Researcher: The target is a CAP domain-containing protein from Actinomycetes: MAELVNHARAEAGCPALRIDERLANAAQRHSADMAERNYFSHTSPDGASFVDRARAAGYPRPGGENIAKGQRSAEQVMESWMQSSGHRANILNCRFTALGMGLDTRGWVWTQVFGR

The starting minibinder is: MKRYTLEMILTERQADRLYDWMGSKSPNIEFWTKRVGPAVHFIFETLEDARRFARLAERAARKLGLPEADSRKIRPQ

Folding the sequences together gives this model.
């Protein structure tokens, strides 16, 4: 997944994102929570945003989040996100410097969180 | 809070096929789910999202042979 994101960013003239473990922990926990509690939302049932989740994982300046459900490969998810203007805008935001990814196959729920 | 419910009669396998179809359309619709017997309840914050979901689910049903979504049965919670 990270290679696909950084390939798209390079084609757009953006710097490559670094994989950040804190953002990855936040993303993975959100994917797991969505699968476990049967929801699909940027907002957790307790009201937490991706900003709250990333900061709880120790990352101070989260900048964006994309989520997806149902795709069974990284290529499919990436294609879907790039076809959506809001999702694509996050991926191609040259101000972002860091990325974390999460996936839970109990519901095929994907999360990516971007950092500044 | 969750506000609008769309009920679909779906097995787990049929629900997975629906999610796969919907994901390929990248609809940017947020929802909650609850299984109640043979049905899955899809729960939305807005009627607009519920209607958008129902329209996509109707397309999926025609394409994949799934049980039809019925937008006329969207209910406030």
């Amino acid at each position: 997944m990270a290679e696909l994101v950084n390939h798209a960013r390079a084609e757009a003239g953006c710097p490559a994102l670094r994989i950040d473990e804190r953002l990855a922990n936040a993303a993975q926990r959100h994917s797991a929570d969505m699968a476990e509690r049967n929801y699909f939302s940027h907002t957790s049932p307790d009201g937490a945003s991706f900003v709250d989740r990333a900061r709880a994982a120790g990352y101070p300046r989260p900048g964006g989040e994309n989520i997806a459900k149902g795709q069974r490969s990284a290529e499919q998810v990436m294609e879907s996100w790039m076809q959506s203007s809001g999702h694509r805008a996050n991926i191609l935001n040259c101000r972002f410097t860091a990325l974390g990814m999460g996936l839970d196959t109990r519901g095929w729920v994907w999360t990516q969180v971007f950092g500044r | 809070m969750k506000r609008y419910t769309l009920e679909m009669i779906l097995t787990e396998r049929q629900a997975d096929r629906l999610y796969d179809w919907m994901g390929s359309k990248s609809p940017n619709i947020e929802f909650w789910t609850k299984r109640v017997g043979p049905a899955v309840h899809f729960i939305f914050e807005t009627l607009e999202d519920a209607r958008r979901f129902a329209r996509l689910a109707e397309r999926a049903a025609r394409k994949l042979g799934l049980p039809e979504a019925d937008s006329r049965k969207i209910r406030p919670q």

Modeller: All structures and binding effects here are computed, not measured, and may be mistaken.

Researcher: I'm curious whether N28S+E30W leaves the target bound more firmly than the starting design does.

Modeller: No, far less firmly by prediction, with no reliable pose. The binder's loop residue Glu30 hydrogen-bonds to target Ser41, while its Asn28 only grazes target His87. Tryptophan may not fit that polar contact, though either substitution could be responsible.

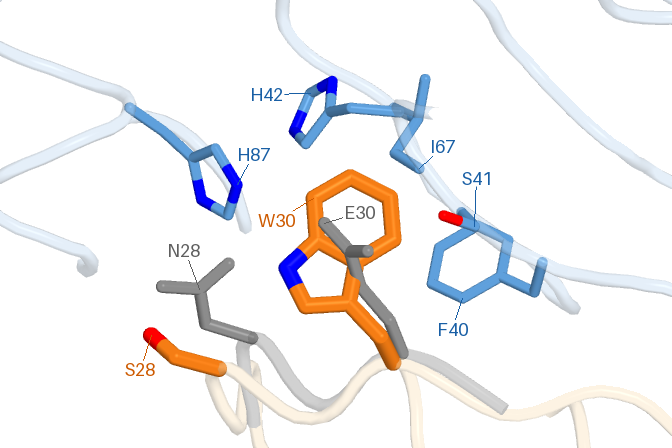
E30W and N28S near target Ser41 and His87, with old side chains gray, new ones orange and target residues blue. The close-ups each come from a single predicted structure, whose polar contacts are dashed; the discussion ignores those that don't recur across predictions.

Researcher: Can I order Y19I+D20A without worrying about losing binding?

Modeller: No, predicted binding drops sharply, and the pose becomes uncertain. In the binder's first helix, Tyr19 rests against target Lys69 and Asp20 brushes target Gly70 and Gln71. Isoleucine lacks a flat ring to lay along the lysine, and alanine cannot make side-chain hydrogen bonds; both may matter.

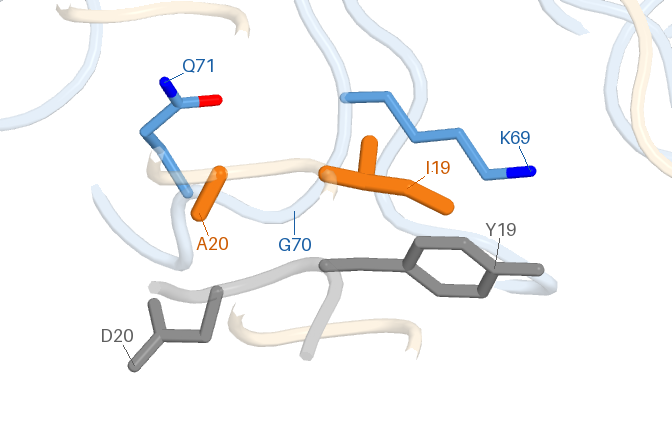
Y19I and D20A beside target Lys69, Gly70 and Gln71.

Researcher: Is S24R+P27A expected to keep, gain or lose binding?

Modeller: It is likely to gain. Binder Ser24 scarcely reaches the target, whereas the long, positive Arg24 forms a salt bridge with Glu79 on a target helix. That plausibly explains the gain, although P27A may contribute despite neither loop residue making steady contact. This becomes the working design.

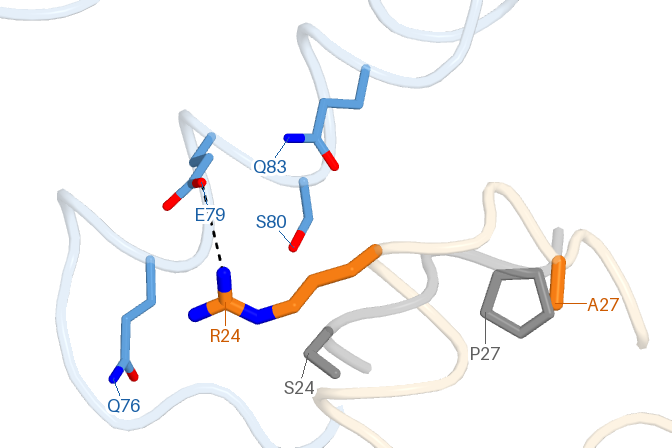
S24R and P27A with target Glu79, Ser80 and Gln83.

Researcher: I need a binder at least as good as the working design. Does G23A+F31Y clear that bar?

Modeller: No, it is predicted to fall far short, without a dependable pose. Binder Phe31, on the second strand, pairs backbones with target Phe40 and leans on Phe40 and Lys69. Binder Gly23 lies near target Gln71 and Ser80, where even a methyl group might crowd the helix.

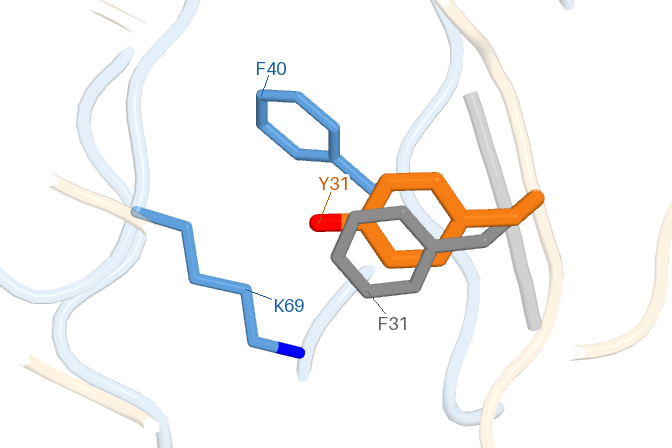
F31Y beside target Phe40 and Lys69.

Researcher: Does F31Y+W32R hold the target more firmly?

Modeller: No, about as firmly in the prediction. Binder Tyr31 keeps the pairing and packing with target Phe40 but loses Lys69. Binder Arg32 lies against target Tyr39, as tryptophan did, and adds Pro45, while binder Arg24 packs against target Glu79. Tyrosine is thus tolerable in this combination, but the working design stays.

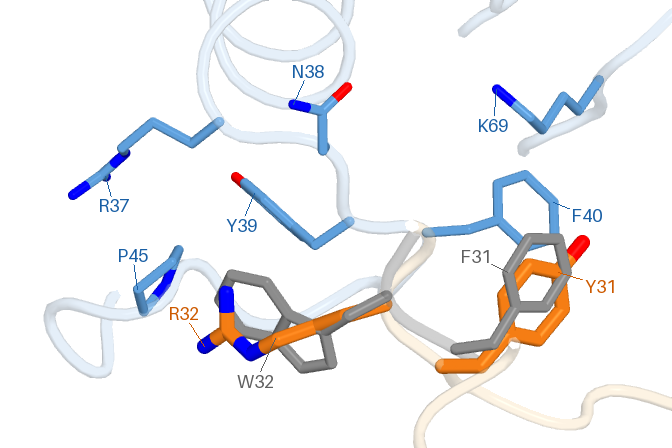
F31Y and W32R with target Tyr39, Phe40, Pro45 and Lys69.

Researcher: Could I order D16E+R24H without risking binding?

Modeller: No, expect a steep drop, with no trustworthy pose. Both substitutions alter salt bridges from the binder's helix: Asp16 to target Arg72, and Arg24 to target Glu79. Glutamate keeps the charge but is longer; histidine is shorter than arginine and mostly neutral.

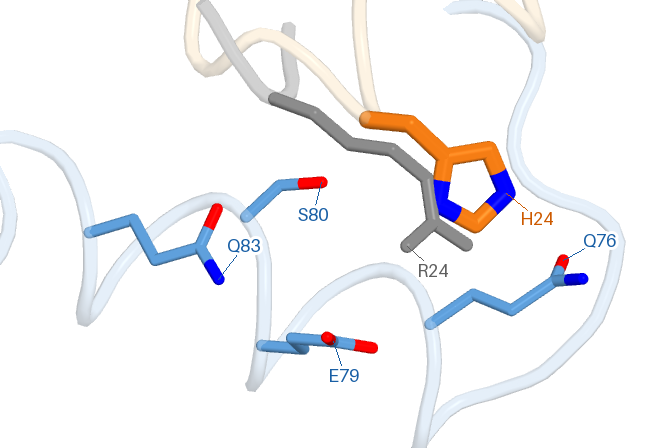
R24H near target Glu79, Ser80 and Gln83.

Researcher: Should Y19F+N28D keep, gain or lose binding?

Modeller: It is likely to lose a great deal, and its placement is unresolved. Binder Tyr19, which covers target Lys69 and Gly70, gives up only a hydroxyl, while binder position 28 gains a negative charge near target His87. The contacts don't explain so large a loss.

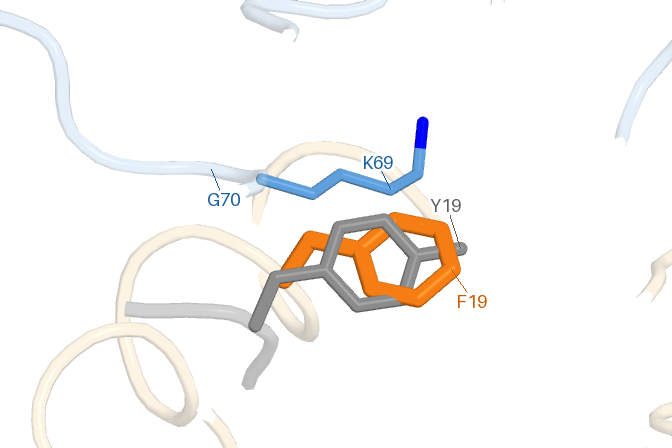
Y19F beside target Lys69 and Gly70.

Researcher: Does R13K+D16Y at least match the working design?

Modeller: No, the prediction is far weaker and gives no clear pose. Binder Arg13 sits near the like-charged target Arg72, and lysine keeps that charge. Tyrosine removes the binder's Asp16 salt bridge, possibly leaving the repulsion unbalanced.

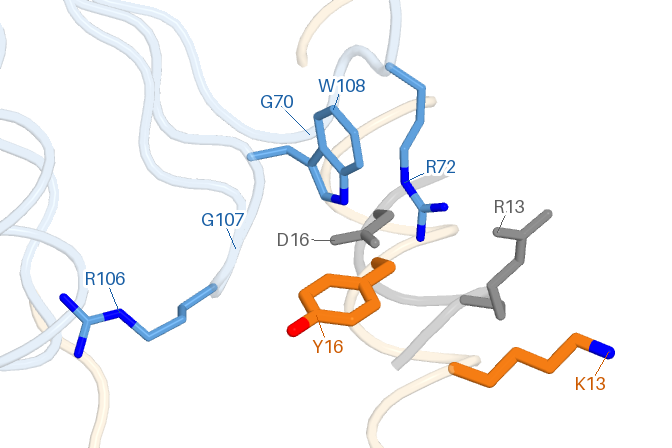
R13K and D16Y near target Gly70, Arg72 and Trp108.

Researcher: Would D20S+F31L give a firmer hold?

Modeller: No, a much looser one is predicted, with no settled pose. Binder Asp20 now packs against target Gln71, and serine is shorter and uncharged. Leucine keeps binder position 31 hydrophobic but may cover target Phe40 and Lys69 less well than a ring.

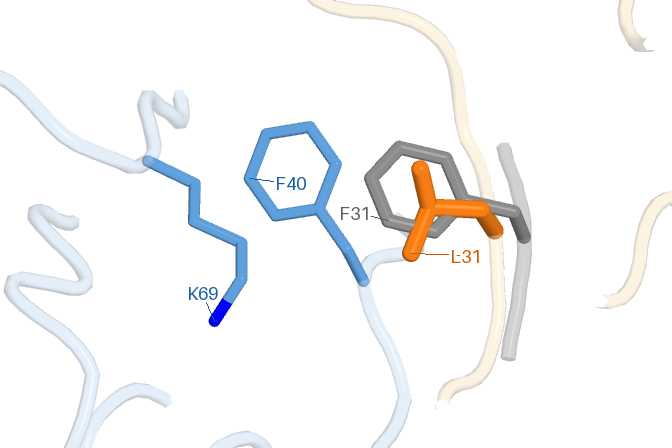
F31L beside target Phe40 and Lys69.

Researcher: Is D16R+F31Y safe to order?

Modeller: No, binding likely drops, and the pose is uncertain. Binder position 16 turns positive where it paired with target Arg72. Since binder Tyr31 was tolerated once, that reversal is the likelier cause.

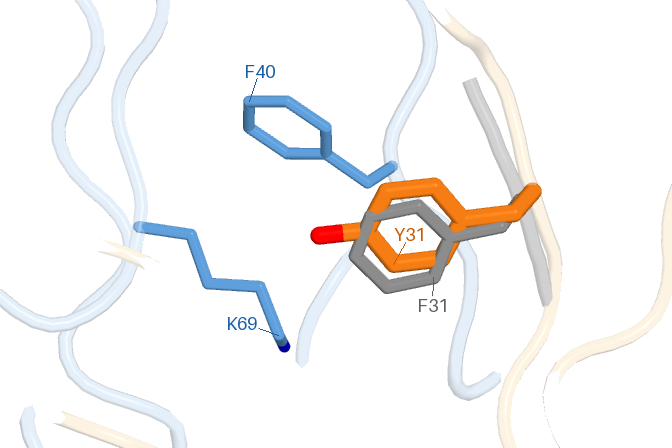
F31Y with target Phe40 and Lys69.

Researcher: What is expected of R13D+D16W: a gain, a loss or neither?

Modeller: A large loss, with no convincing pose. Aspartate at binder position 13 removes a like charge near target Arg72, but apparently cannot make up for replacing the Asp16 salt bridge with a bulky, neutral ring.

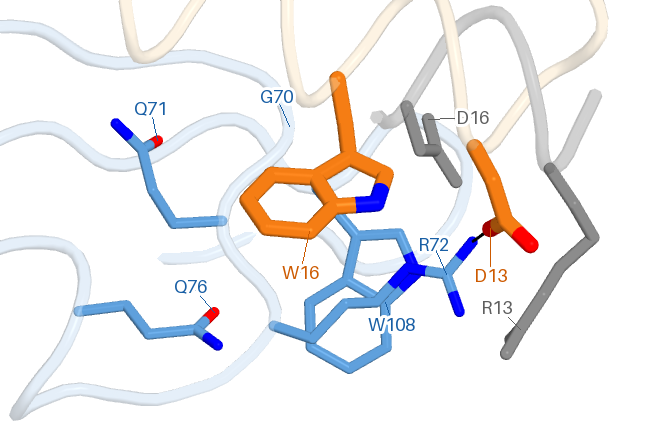
R13D and D16W near target Gln71, Arg72 and Trp108.

Researcher: Does G23S+R24N meet the working design's standard?

Modeller: No, it is predicted to miss by a wide margin, with no reliable placement. Binder Asn24 has neither arginine's reach nor its charge for target Glu79, and binder Ser23 adds bulk where glycine approaches the target.

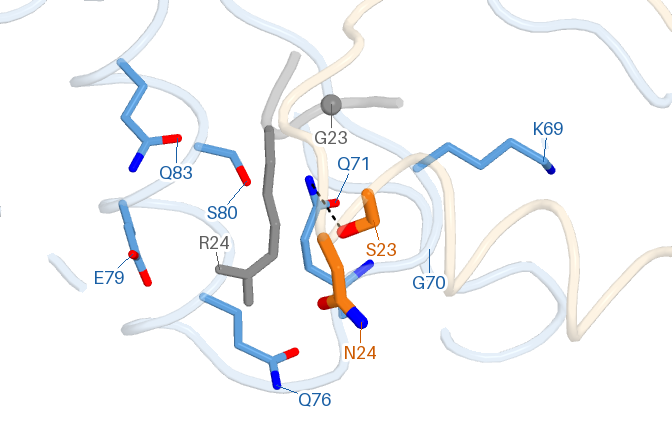
G23S and R24N near target Gln71, Glu79 and Ser80.

Researcher: Is the target held more tightly with D16E+R24E?

Modeller: No, far less tightly by prediction, and the pose is unclear. Binder Glu24 would put a negative charge by target Glu79, probably turning attraction into repulsion. Binder Glu16 again accompanies the removal of Arg24, so its own effect remains unknown.

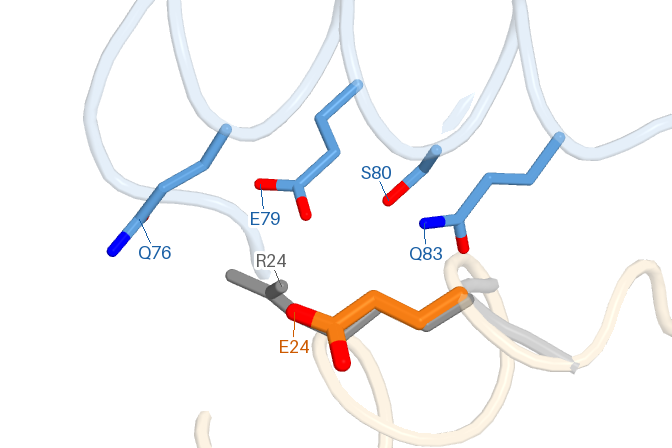
R24E near target Glu79, Ser80 and Gln83.

Researcher: Can I order D16P+T33I and count on keeping binding?

Modeller: No, predicted binding falls heavily, with no secure pose. Proline removes the bridge to target Arg72 and may distort the binder's helix. Binder Thr33 bonds to target Asn38 through its backbone, which isoleucine could in principle still do.

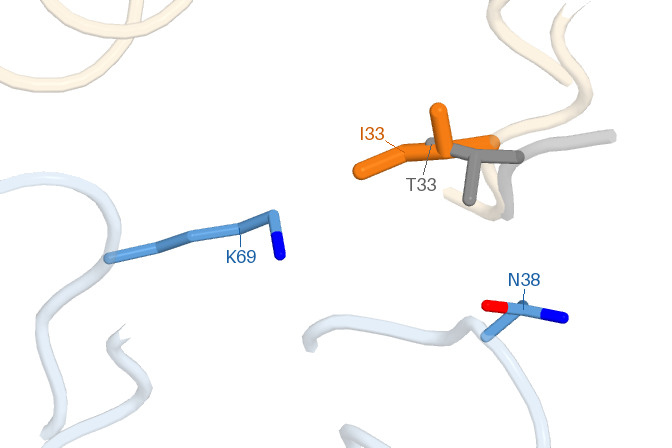
T33I near target Asn38 and Lys69.

Researcher: Does D16N+D20K keep, gain or lose binding?

Modeller: It is likely to lose, though a pose persists. Binder Asn16 only skims target Arg72, binder Lys20 trades packing on target Gln71 for a glancing touch of Gly70, and binder Ser26 leaves target Ser84. Asparagine has aspartate's shape, which suggests the charge matters.

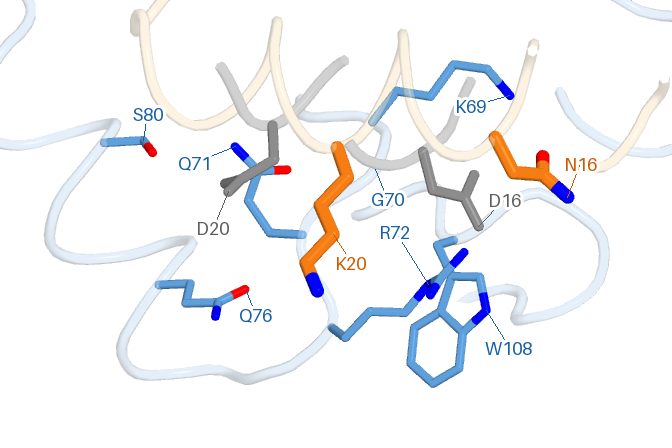
D16N and D20K with target Gly70, Gln71 and Arg72.

Researcher: Is R24H+E30K at least as good as the working design?

Modeller: No, it is expected to be much worse, with no credible pose. The binder gives up both the arginine that bridges to target Glu79 and the carboxylate that hydrogen-bonds to target Ser41, so either end of the interface could be at fault.

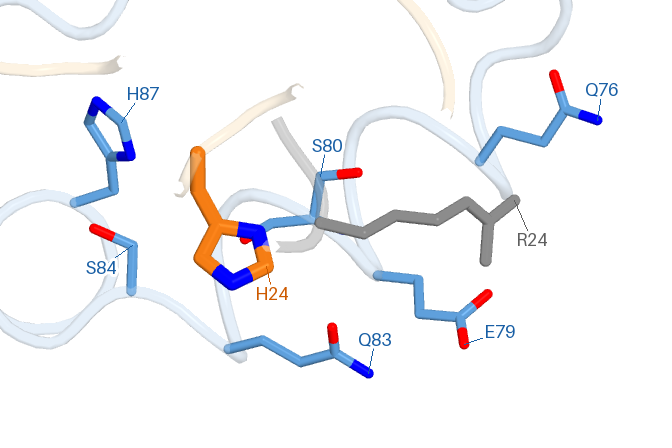
R24H near target Glu79, Gln83 and His87.

Researcher: Might D20P+G23R bind more firmly?

Modeller: No, far less firmly in the model, which finds no clear pose. Proline may kink the binder's helix beside target Gln71, and arginine probably lacks room where binder Gly23 sat.

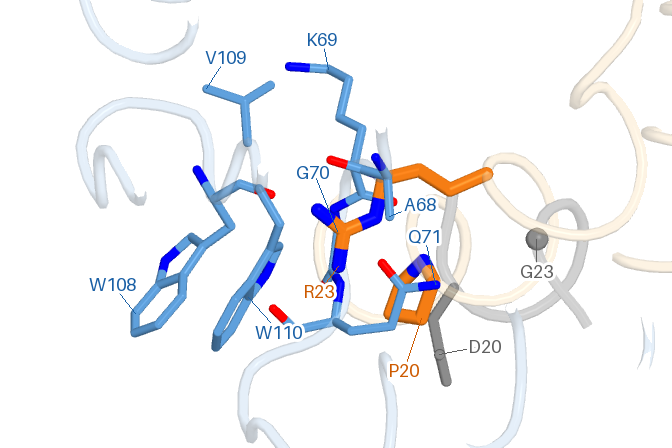
D20P and G23R near target Lys69, Gly70 and Gln71.

Researcher: Can I order E12Q+I29L without fear of losing binding?

Modeller: Yes, predicted binding improves greatly. Neither binder residue at helix position 12 makes steady contact, and Leu29 in the loop only grazes target Phe40, as isoleucine did. Elsewhere, binder Arg24 gains packing on target Gln83 and binder Ala27 on target Gly86 and His87, while binder Ser26 leaves target Ser84. The loop may settle differently, but neither substitution can be credited alone. This becomes the working design.

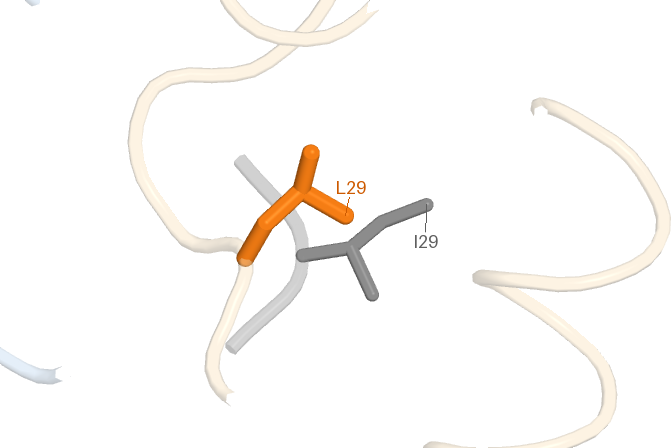
I29L, with no target residue close enough to be drawn.

Researcher: Would R24E+F31Y be expected to keep, gain or lose binding?

Modeller: To lose substantially, with no dependable pose. Binder Arg24 now bridges to target Glu79, packs on Ser80 and Gln83, and hydrogen-bonds to Gln83. Reversing its charge is a likelier cause than adding a hydroxyl to binder Phe31.

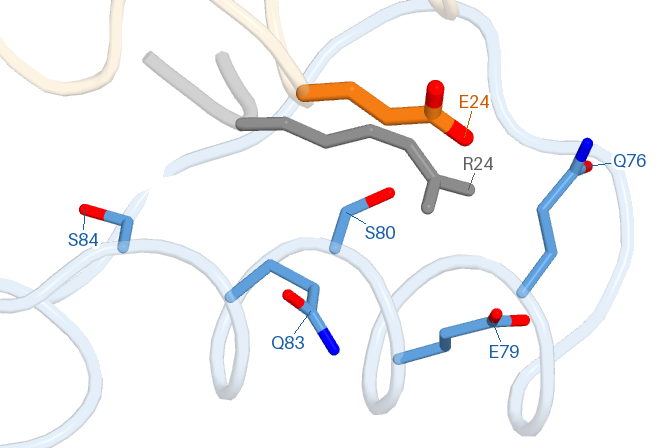
R24E near target Glu79, Ser80 and Gln83.

Researcher: Which design is best overall?

Modeller: The one carrying S24R+P27A+E12Q+I29L, which has a confidently modelled interface and is predicted to bind far better than the start: MKRYTLEMILTQRQADRLYDWMGRKSANLEFWTKRVGPAVHFIFETLEDARRFARLAERAARKLGLPEADSRKIRPQ

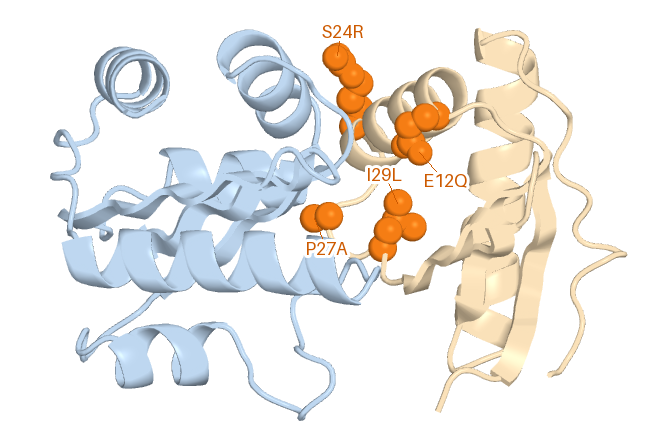
The final complex, with the target pale blue, the binder pale orange and side chains that differ from the start as orange spheres.

Researcher: What does this target want from a binder?

Modeller: The predictions favor a helix with complementary charges: Asp16 for target Arg72, and Arg24 for target Glu79 and Gln83. Between them, the binder's Tyr19 rests on target Lys69, its Asp20 hydrogen-bonds to target Gln71 and Ser80, and its tiny Gly23 offers a backbone hydrogen bond to target His87.

In the binder's loop, they favor a small Ala27 against target Gly86 and His87, and Glu30 for target Ser41, with Leu29 and the helix's Gln12 possibly helping indirectly. Binder positions 31 and 33 pair backbones with target Phe40 and Asn38. An aromatic ring suits 31, and a large side chain at 32 covers target Tyr39 and Pro45.

Since substitutions came in pairs, individual preferences are inferred. The predictions argue against removing or reversing the charges at binder positions 16, 24 and 30, enlarging Gly23, or putting proline in the contacting helix.